The target is sarcosine oxidase subunit gamma from Rhodospirillales.

Target sequence: MLDVSLPALRAMAHFAPLPIRSIASLASRQPVGLELPSAGKRLGNILWNGPNSWLFLDTEAAELAARIGASVTDQSDGLFSFAVTGPFAVVILKKLLPIDIERFAPDDVAITSAAHIGVRVWREGDAYILACFRSFAGALHHALAEAAEEFTSGRG

Starting minibinder: NNKSDDRTLLKAFREVFEEALERVEEEPEEVEALAKKLVKIGKGGRPGEYAKKFYRAFLAYREGKISAEEAKRRIREVIREADRELA

Predicted starting complex, target first:
């Protein structure tokens, strides 16, 4: 559906599934010859993913492993994400996330929970990305929809 | 915690007011529905006070009491007041 003429009515909040096509994880206690983000941060397409662990967005695991000479895991089938946008995105996410989302900088990354579902949170432009294990994607969608119920678009 | 929630909510309302400003003449029924919803969401707090001002200005236009340009001027003033409070 094309909605060029009604952006104000769709501006309150919007969330959409964002399937992850290629993502790789690196876990290493040893240097790997690569500049990696510090805890709670991203550096380009690389997200901190817990102690000694990083996620590489838009990255084929075999290609990364060959490039750095280290063991890398393909996570593309295990993760699913949602993009949350609109002026009410922060209002909705404050209801769901136990972190200070209002102060979440463009290069921040968080590992937290939404309605008891483990999520990674980061930003892409004005969007907040929430990624969970794929088996919980339906439950996360439901939690987002429930939190957003009174803020969803247009007619009320 | 309620002050932080009110500020977050007012920021969201302010963005919606600005977006709706561009649609006052083109989408009047949708702007009215949106205004009513914001008044309900903000009821009992400072964001609701701003939403009521927005709604009253728009309603005066819908009832033919003021021009679209005057309604936009009033709505821009609501946005400026919100910005001062958010500063």
């Amino acid at each position: 559906m094309l909605d060029v003429s009604l952006p104000a009515l769709r501006a309150m909040a919007h969330f959409a599934p964002l399937p992850i096509r290629s993502i790789a994880s690196l876990a290493s206690r040893q240097p790997v010859g690569l500049e990696l983000p510090s805890a709670g941060k991203r550096l380009g397409n690389i997200l901190w993913n817990g102690p000694n662990s990083w996620l590489f967005l838009d990255t084929e695991a075999a290609e990364l492993a060959a490039r750095i000479g280290a063991s890398v895991t393909d996570q593309s089938d295990g993760l699913f994400s949602f993009a949350v946008t609109g002026p009410f995105a922060v209002v909705i996410l404050k209801k769901l996330l136990p972190i200070d989302i209002e102060r979440f900088a463009p290069d921040d990354v968080a590992i937290t929970s939404a309605a008891h579902i483990g999520v990674r949170v980061w930003r892409e432009g004005d969007a907040y990305i929430l990624a969970c294990f794929r088996s919980f994607a339906g439950a996360l969608h439901h939690a987002l929809a429930e939190a957003a119920e009174e803020f969803t678009s247009g007619r009320g | 915690n309620n002050k932080s929630d009110d500020r977050t909510l007012l920021k969201a309302f302010r963005e919606v007011f600005e977006e709706a400003l561009e649609r006052v003449e083109e989408e009047p029924e949708e702007v009215e529905a949106l205004a009513k919803k914001l008044v309900k969401i903000g009821k009992g707090g400072r964001p609701g006070e701003y939403a009521k001002k927005f709604y009253r200005a728009f309603l005066a236009y819908r009832e033919g009491k003021i021009s679209a340009e005057e309604a936009k001027r009033r709505i821009r003033e609501v946005i400026r007041e919100a910005d001062r409070e958010l500063a």

Every structure and outcome here comes from prediction, and none has been measured.

The first variant puts tryptophan in place of the binder's Glu15 and aspartate in place of Leu38. Glu15, on helix 1, rests against the target's Pro87, while Leu38, on helix 2, meets the target's Phe88. The pair is predicted to be strongly deleterious, and no reliable complex emerges. A charge beside an aromatic ring could be costly, though the bulky tryptophan may share the blame.

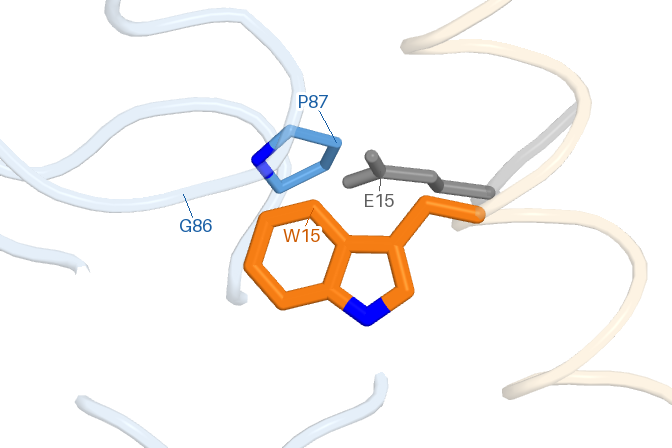
Tryptophan in place of Glu15 near the target's Gly86 and Pro87, with the old side chain gray, the new one orange and target residues blue. In every panel, a dashed line is a polar contact in that particular model; a bond that most other predictions lack is treated as absent in the text.

Next come lysine in place of Glu27, a loop residue that grazes the target's Ser5 and Leu6, and phenylalanine in place of Ile41, which lies on helix 2 against the target's Phe151. The calculation strongly disfavors this variant and cannot place it with confidence. The ring may be too large, but the charge reversal cannot be ruled out.

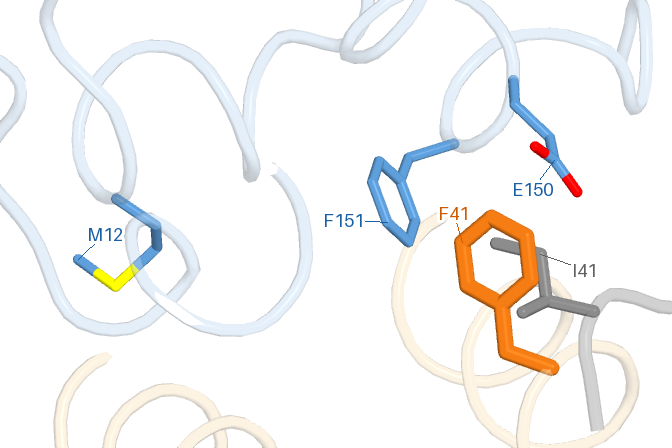
Phenylalanine in place of Ile41, with the target's Met12, Glu150 and Phe151.

Another pairing has tyrosine in place of Glu19, which only skims the target's Ala11, and aspartate in place of Glu30, which leans on the target's Leu9. The result is a predicted gain, and this becomes the working design. Tyr19 settles against Ala11, and Asp30 meets the target's Ala8. The binder's Lys37 and Lys40 also make new contacts, including a hydrogen bond from Lys37 to the backbone of the target's Ser153, while binder Thr8 loses its bond to target Lys94. The ring may cover Ala11 better, although neither mutation can be credited alone.

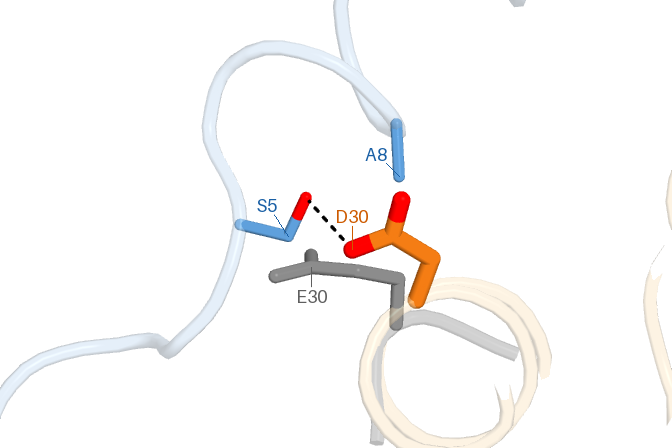
Aspartate in place of Glu30 near the target's Ser5 and Ala8, with the old binder superimposed on the new pose.

Serine in place of Asn2, a loop residue with no lasting target contact, is tried with alanine in place of Thr8. That helix 1 threonine touches the target's Val90 and Val91 and hydrogen-bonds to its Glu102. The combination is predicted to be beneficial, and both mutations are kept. Ser2 stays clear of the target, while the new alanine sits against the target's Lys94. A smaller, helix-friendly residue plausibly makes up for the lost hydrogen bond, though serine may contribute too.

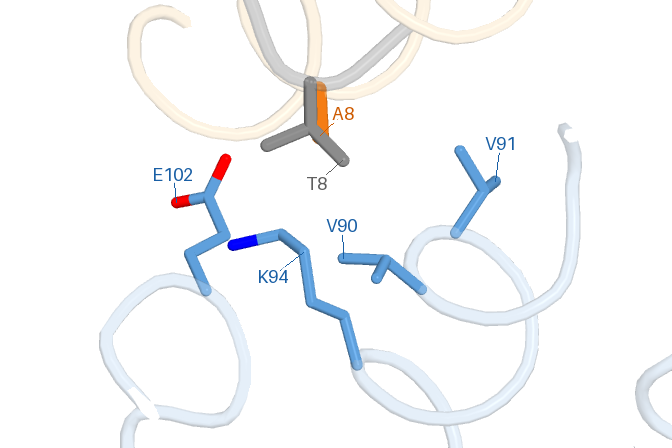
Alanine in place of Thr8, with the target's Val90, Val91, Lys94 and Glu102.

Also on helix 1, tryptophan goes in place of Asp5, which forms a salt bridge with the target's Lys94, and phenylalanine in place of Ala12, which nestles against the target's Pro87 and Phe88. A large predicted loss follows, with no dependable binding geometry. Removing the charge pair or crowding the alanine's space could each account for it.

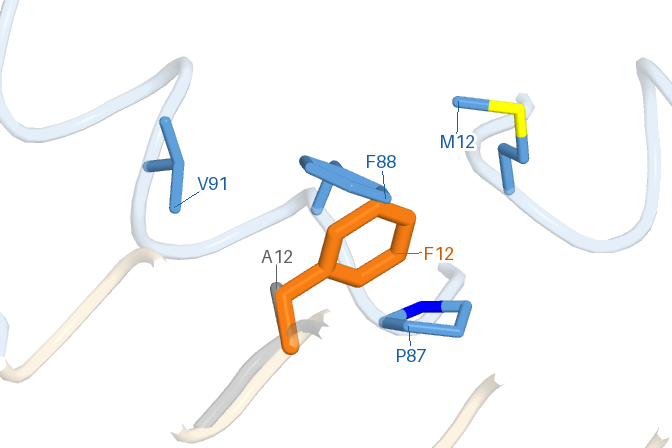
Phenylalanine in place of Ala12 near the target's Met12, Pro87, Phe88 and Val91, with the variant superimposed on the earlier design's pose.

The next variant has methionine in place of Phe13, a helix 1 residue in contact with the target's Phe88. The calculation favors it, so Met13 joins the working design. Methionine itself hardly reaches Phe88, but the binder's Val16 now meets that ring, and its Leu34 and Leu38 pick up the target's Leu9 and Met12, respectively. Some contacts with the target's N-terminus disappear. The flexible side chain may let its neighbors seat more closely.

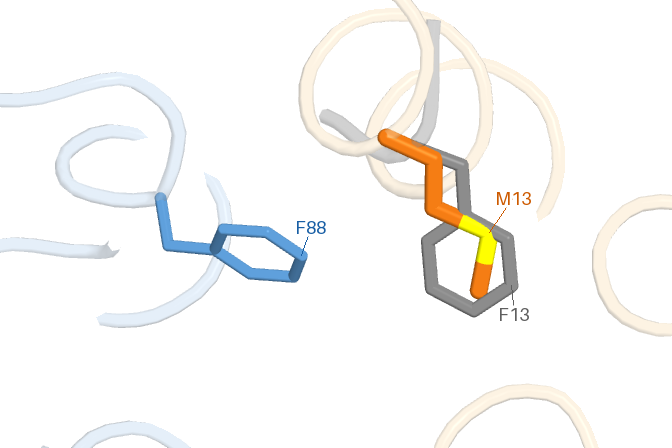
Methionine in place of Phe13, beside the target's Phe88.

Isoleucine in place of Glu15, next to the target's Pro87, is combined with valine in place of Leu38, which touches the target's Met12 and Phe88. Together they are predicted to be deleterious. Ile15 keeps the proline contact, but Val38 only brushes its partners, and binder Lys37 loses its bond to target Ser153. Valine may lack leucine's reach, although the two mutations cannot be separated.

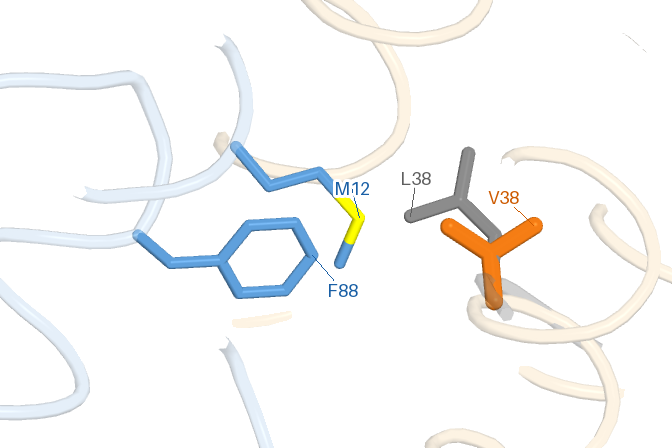
Valine in place of Leu38, with the target's Met12 and Phe88.

Glycine in place of the binder's Ala8, which abuts the target's Lys94, arrives with histidine in place of Glu15, the neighbor of target Pro87. This variant is heavily disfavored by the calculation. His15 still meets the proline, but Gly8 makes only glancing contacts, and binder Ser4 loses its hydrogen bond to Lys94. Glycine may loosen the helix and leave a gap, with histidine's share unknown.

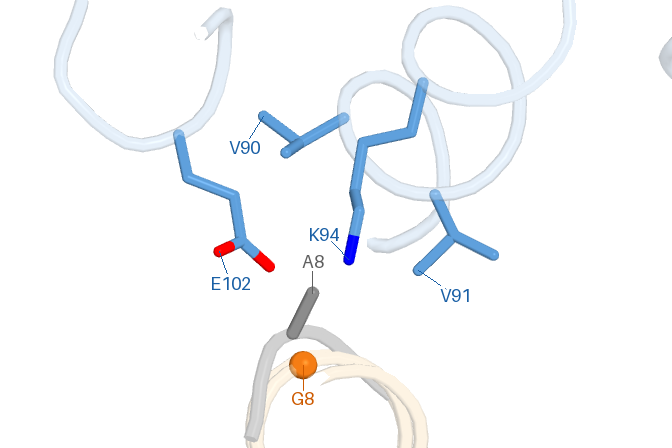
Glycine in place of the binder's Ala8, with the target's Val90, Val91, Lys94 and Glu102.

Isoleucine in place of Leu38 changes the shape, but not the size, of the side chain against the target's Met12 and Phe88. The predicted loss is large. Ile38 retains Phe88 but not Met12, and despite new contacts elsewhere, the binder's Val16 and Ile41 also lose partners. Like valine, isoleucine branches close to the backbone, which suggests that this spot needs leucine's shape as well as its hydrophobicity.

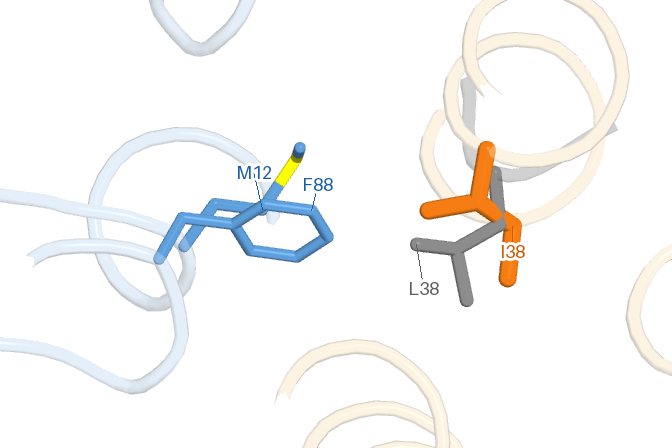
Isoleucine in place of Leu38, with the target's Met12 and Phe88.

Leucine in place of Glu15, beside the target's Pro87, now accompanies phenylalanine in place of Leu34, a helix 2 residue touching the target's Ala8, Leu9 and Met12. The calculation disfavors the pair. Leu15 preserves the proline contact, while Phe34 meets the target's Ala8 and Ala11 and gives up Leu9 and Met12. The flat ring may fit poorly here, but every variant altering Glu15 has also fared worse, so the cause remains open.

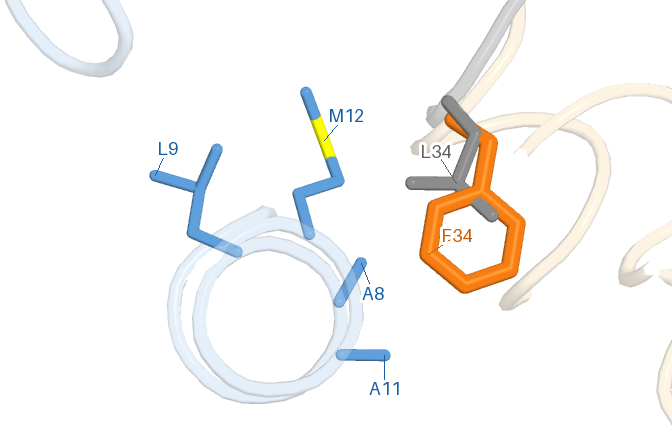
Phenylalanine in place of Leu34, with the target's Ala8, Leu9, Ala11 and Met12.

Methionine in place of Val16 lengthens a helix 1 side chain that meets the target's Met12, Pro87 and Phe88. It is predicted to be neutral, and valine stays. Met16 keeps those partners and adds the target's Ala11, but the binder's Leu34, Leu38 and Ile41 each give up some contact. The gains and losses appear to cancel.

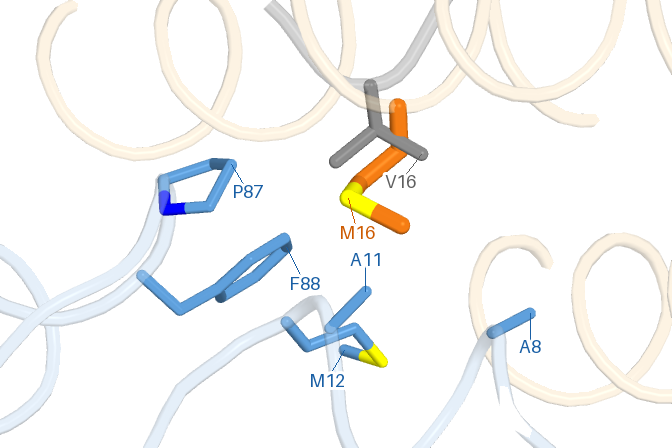
Methionine in place of Val16, with the target's Ala8, Ala11, Met12, Pro87 and Phe88.

Phenylalanine in place of Tyr19 removes the hydroxyl from the ring lying against the target's Ala11. The calculation sees essentially no difference, and the working design keeps tyrosine. Phe19 makes the same contact, so the hydroxyl probably adds little.

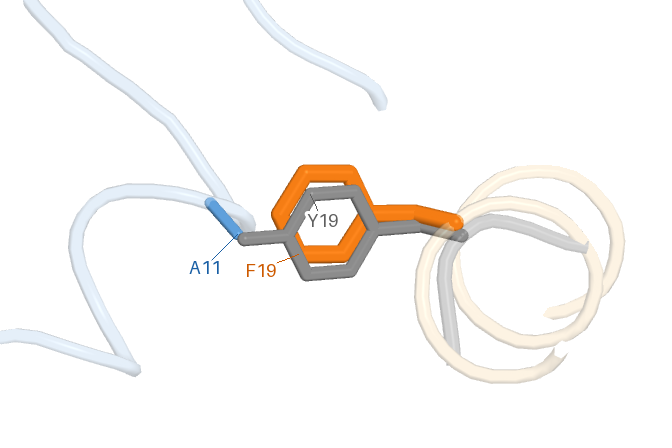
Phenylalanine in place of Tyr19, beside the target's Ala11.

On helix 2, glutamine goes in place of Lys37, which touches the target's Leu9 and Phe151 and hydrogen-bonds to the backbone of its Glu150, Ser153 and Arg155. There is no clear predicted gain or loss, so lysine remains. Gln37 lies against the target's Leu9 and Met12 and bonds to the backbone at Glu150, Phe151 and Ser153. Donating hydrogen bonds at the end of this target helix seems to matter more than carrying a charge.

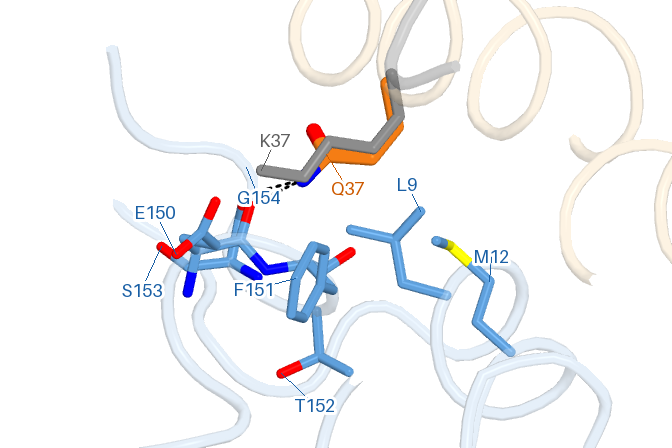
Glutamine in place of Lys37, with the target's Leu9, Met12 and Glu150 through Gly154.

Arginine in place of Ser4, which hydrogen-bonds to the target's Lys94 and Glu102, is paired with phenylalanine in place of Ile41, which touches the target's Phe88 and Phe151. The outcome is a steep predicted loss. Arg4 trades serine's bonds for a salt bridge with the target's Asp100, but comes close to the like charge of its Arg103. Phe41 additionally reaches the target's Val91 and Glu150, while binder Leu38 loses target Met12. Repulsion, crowding or both may be responsible.

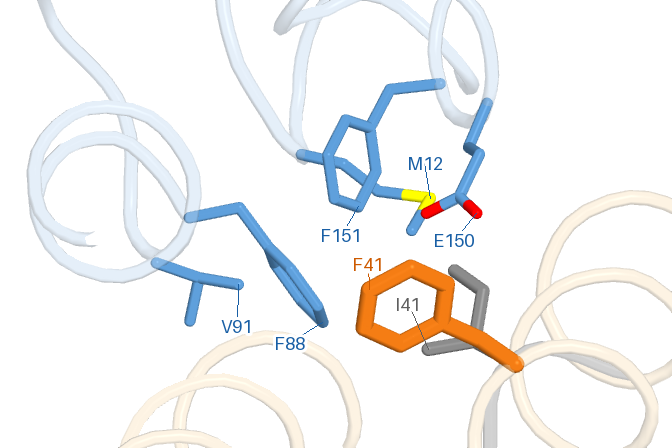
Phenylalanine in place of Ile41, with the target's Met12, Phe88, Val91, Glu150 and Phe151.

Serine in place of the binder's Ala8 adds a hydroxyl beside the target's Lys94. The mutation comes out neutral in the calculation and is not adopted. Ser8 hydrogen-bonds to the target's Lys94 and Glu102, but binder Ser4 loses its own bond to Glu102. The new bonds may partly just replace an existing one.

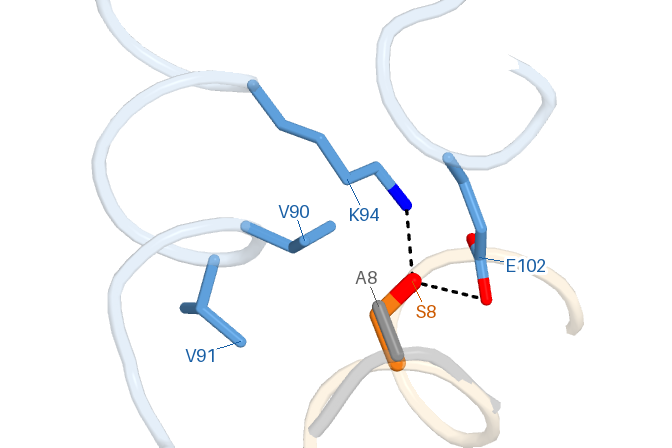
Serine in place of the binder's Ala8, with the target's Val90, Val91, Lys94 and Glu102.

Glutamate in place of Arg7, which grazes the target's Glu102, comes with valine in place of Ile41, the neighbor of the target's Phe88 and Phe151. The predicted effect is negligible, leaving the working design unchanged. Glu7 has no persistent partner, and Val41 holds Phe151 while releasing Phe88. Position 7 looks peripheral, and position 41 seems to tolerate a slightly smaller residue.

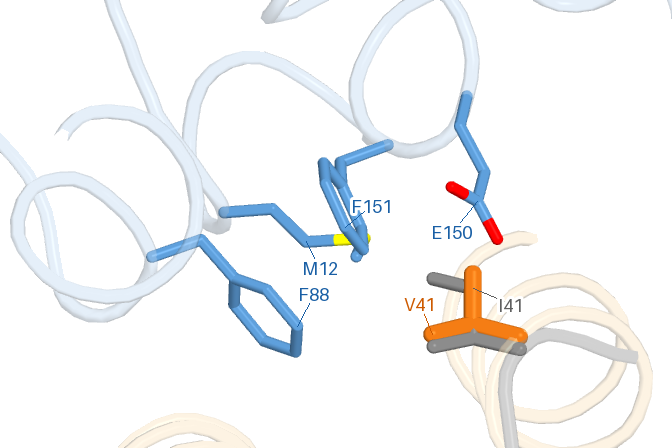
Valine in place of Ile41, with the target's Met12, Phe88, Glu150 and Phe151.

Valine in place of Ala12 enlarges a helix 1 side chain facing the target's Phe88. It is predicted to be severely deleterious, and the binder no longer has a trustworthy placement. Together with the earlier phenylalanine variant, this suggests there is little room for more than a methyl group.

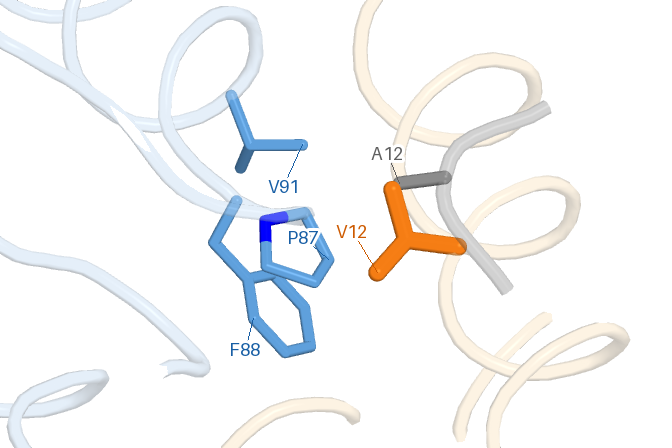
Valine in place of Ala12, with the target's Pro87, Phe88 and Val91.

On helix 2, valine goes in place of Ala33, which makes only faint contact with the target's Leu6, Ala8 and Leu9. The calculation favors this mutation, and it is carried forward. Val33 sits firmly against the same residues, probably filling a hydrophobic gap that alanine left open.

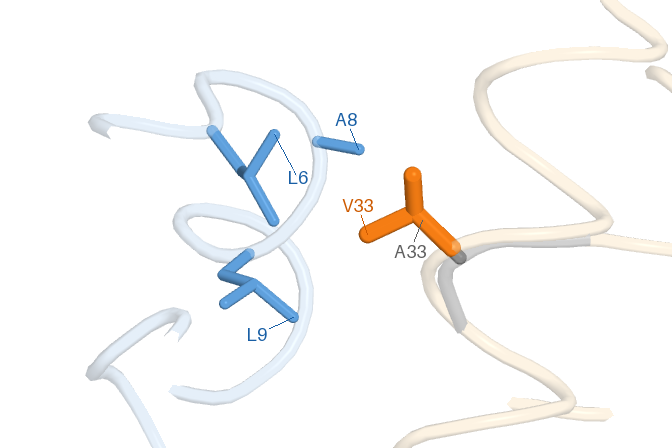
Valine in place of Ala33, with the target's Leu6, Ala8 and Leu9.

That variant is the best overall, strongly favored over the start and with a confidently predicted interface. It carries the binder mutations Ser2, Ala8, Met13, Tyr19, Asp30 and Val33.

Final minibinder: NSKSDDRALLKAMREVFEYALERVEEEPEDVEVLAKKLVKIGKGGRPGEYAKKFYRAFLAYREGKISAEEAKRRIREVIREADRELA

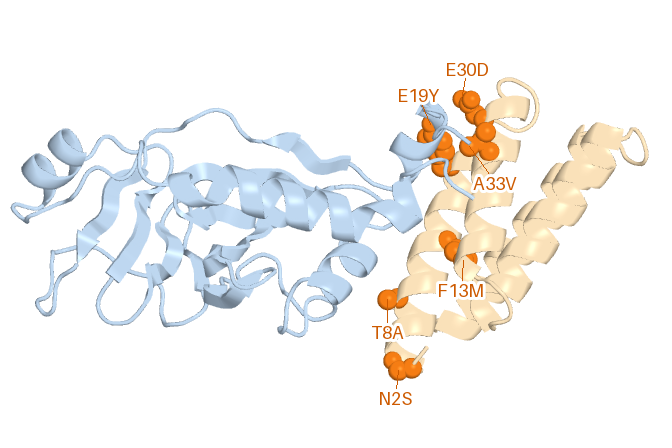
The final complex, with the target pale blue, the binder pale orange and side chains that differ from the start as orange spheres.

The predictions favor a binder whose helices fit closely around the target's Met12, Phe88 and Phe151. That fit rests on alanine at binder position 12, leucine at 38, valine or methionine at 16, and isoleucine or valine at 41, supported by Leu9 and Leu34. Methionine is preferred to phenylalanine at 13. Along the target's N-terminal stretch, valine suits binder position 33, and either tyrosine or phenylalanine serves at 19.

At the polar edges, the favored design uses Ser4 and Asp5 to engage the target's Lys94, with Ser4 also bonding to Glu102. Position 8 takes a small residue, alanine or serine, and position 37 a long hydrogen-bond donor, lysine or glutamine, for the backbone around the target's Ser153.

The clearest things to avoid are extra bulk at position 12 and departures from leucine at 38, even to isoleucine. Arginine at 4, tryptophan at 5, glycine at 8, phenylalanine at 34 or 41, and replacements for Glu15 appear only in disfavored pairs, so the case against each is less certain. Added size is favored where the target seems to leave a gap, as at 33, yet the same alanine-to-valine mutation is strongly disfavored against Phe88.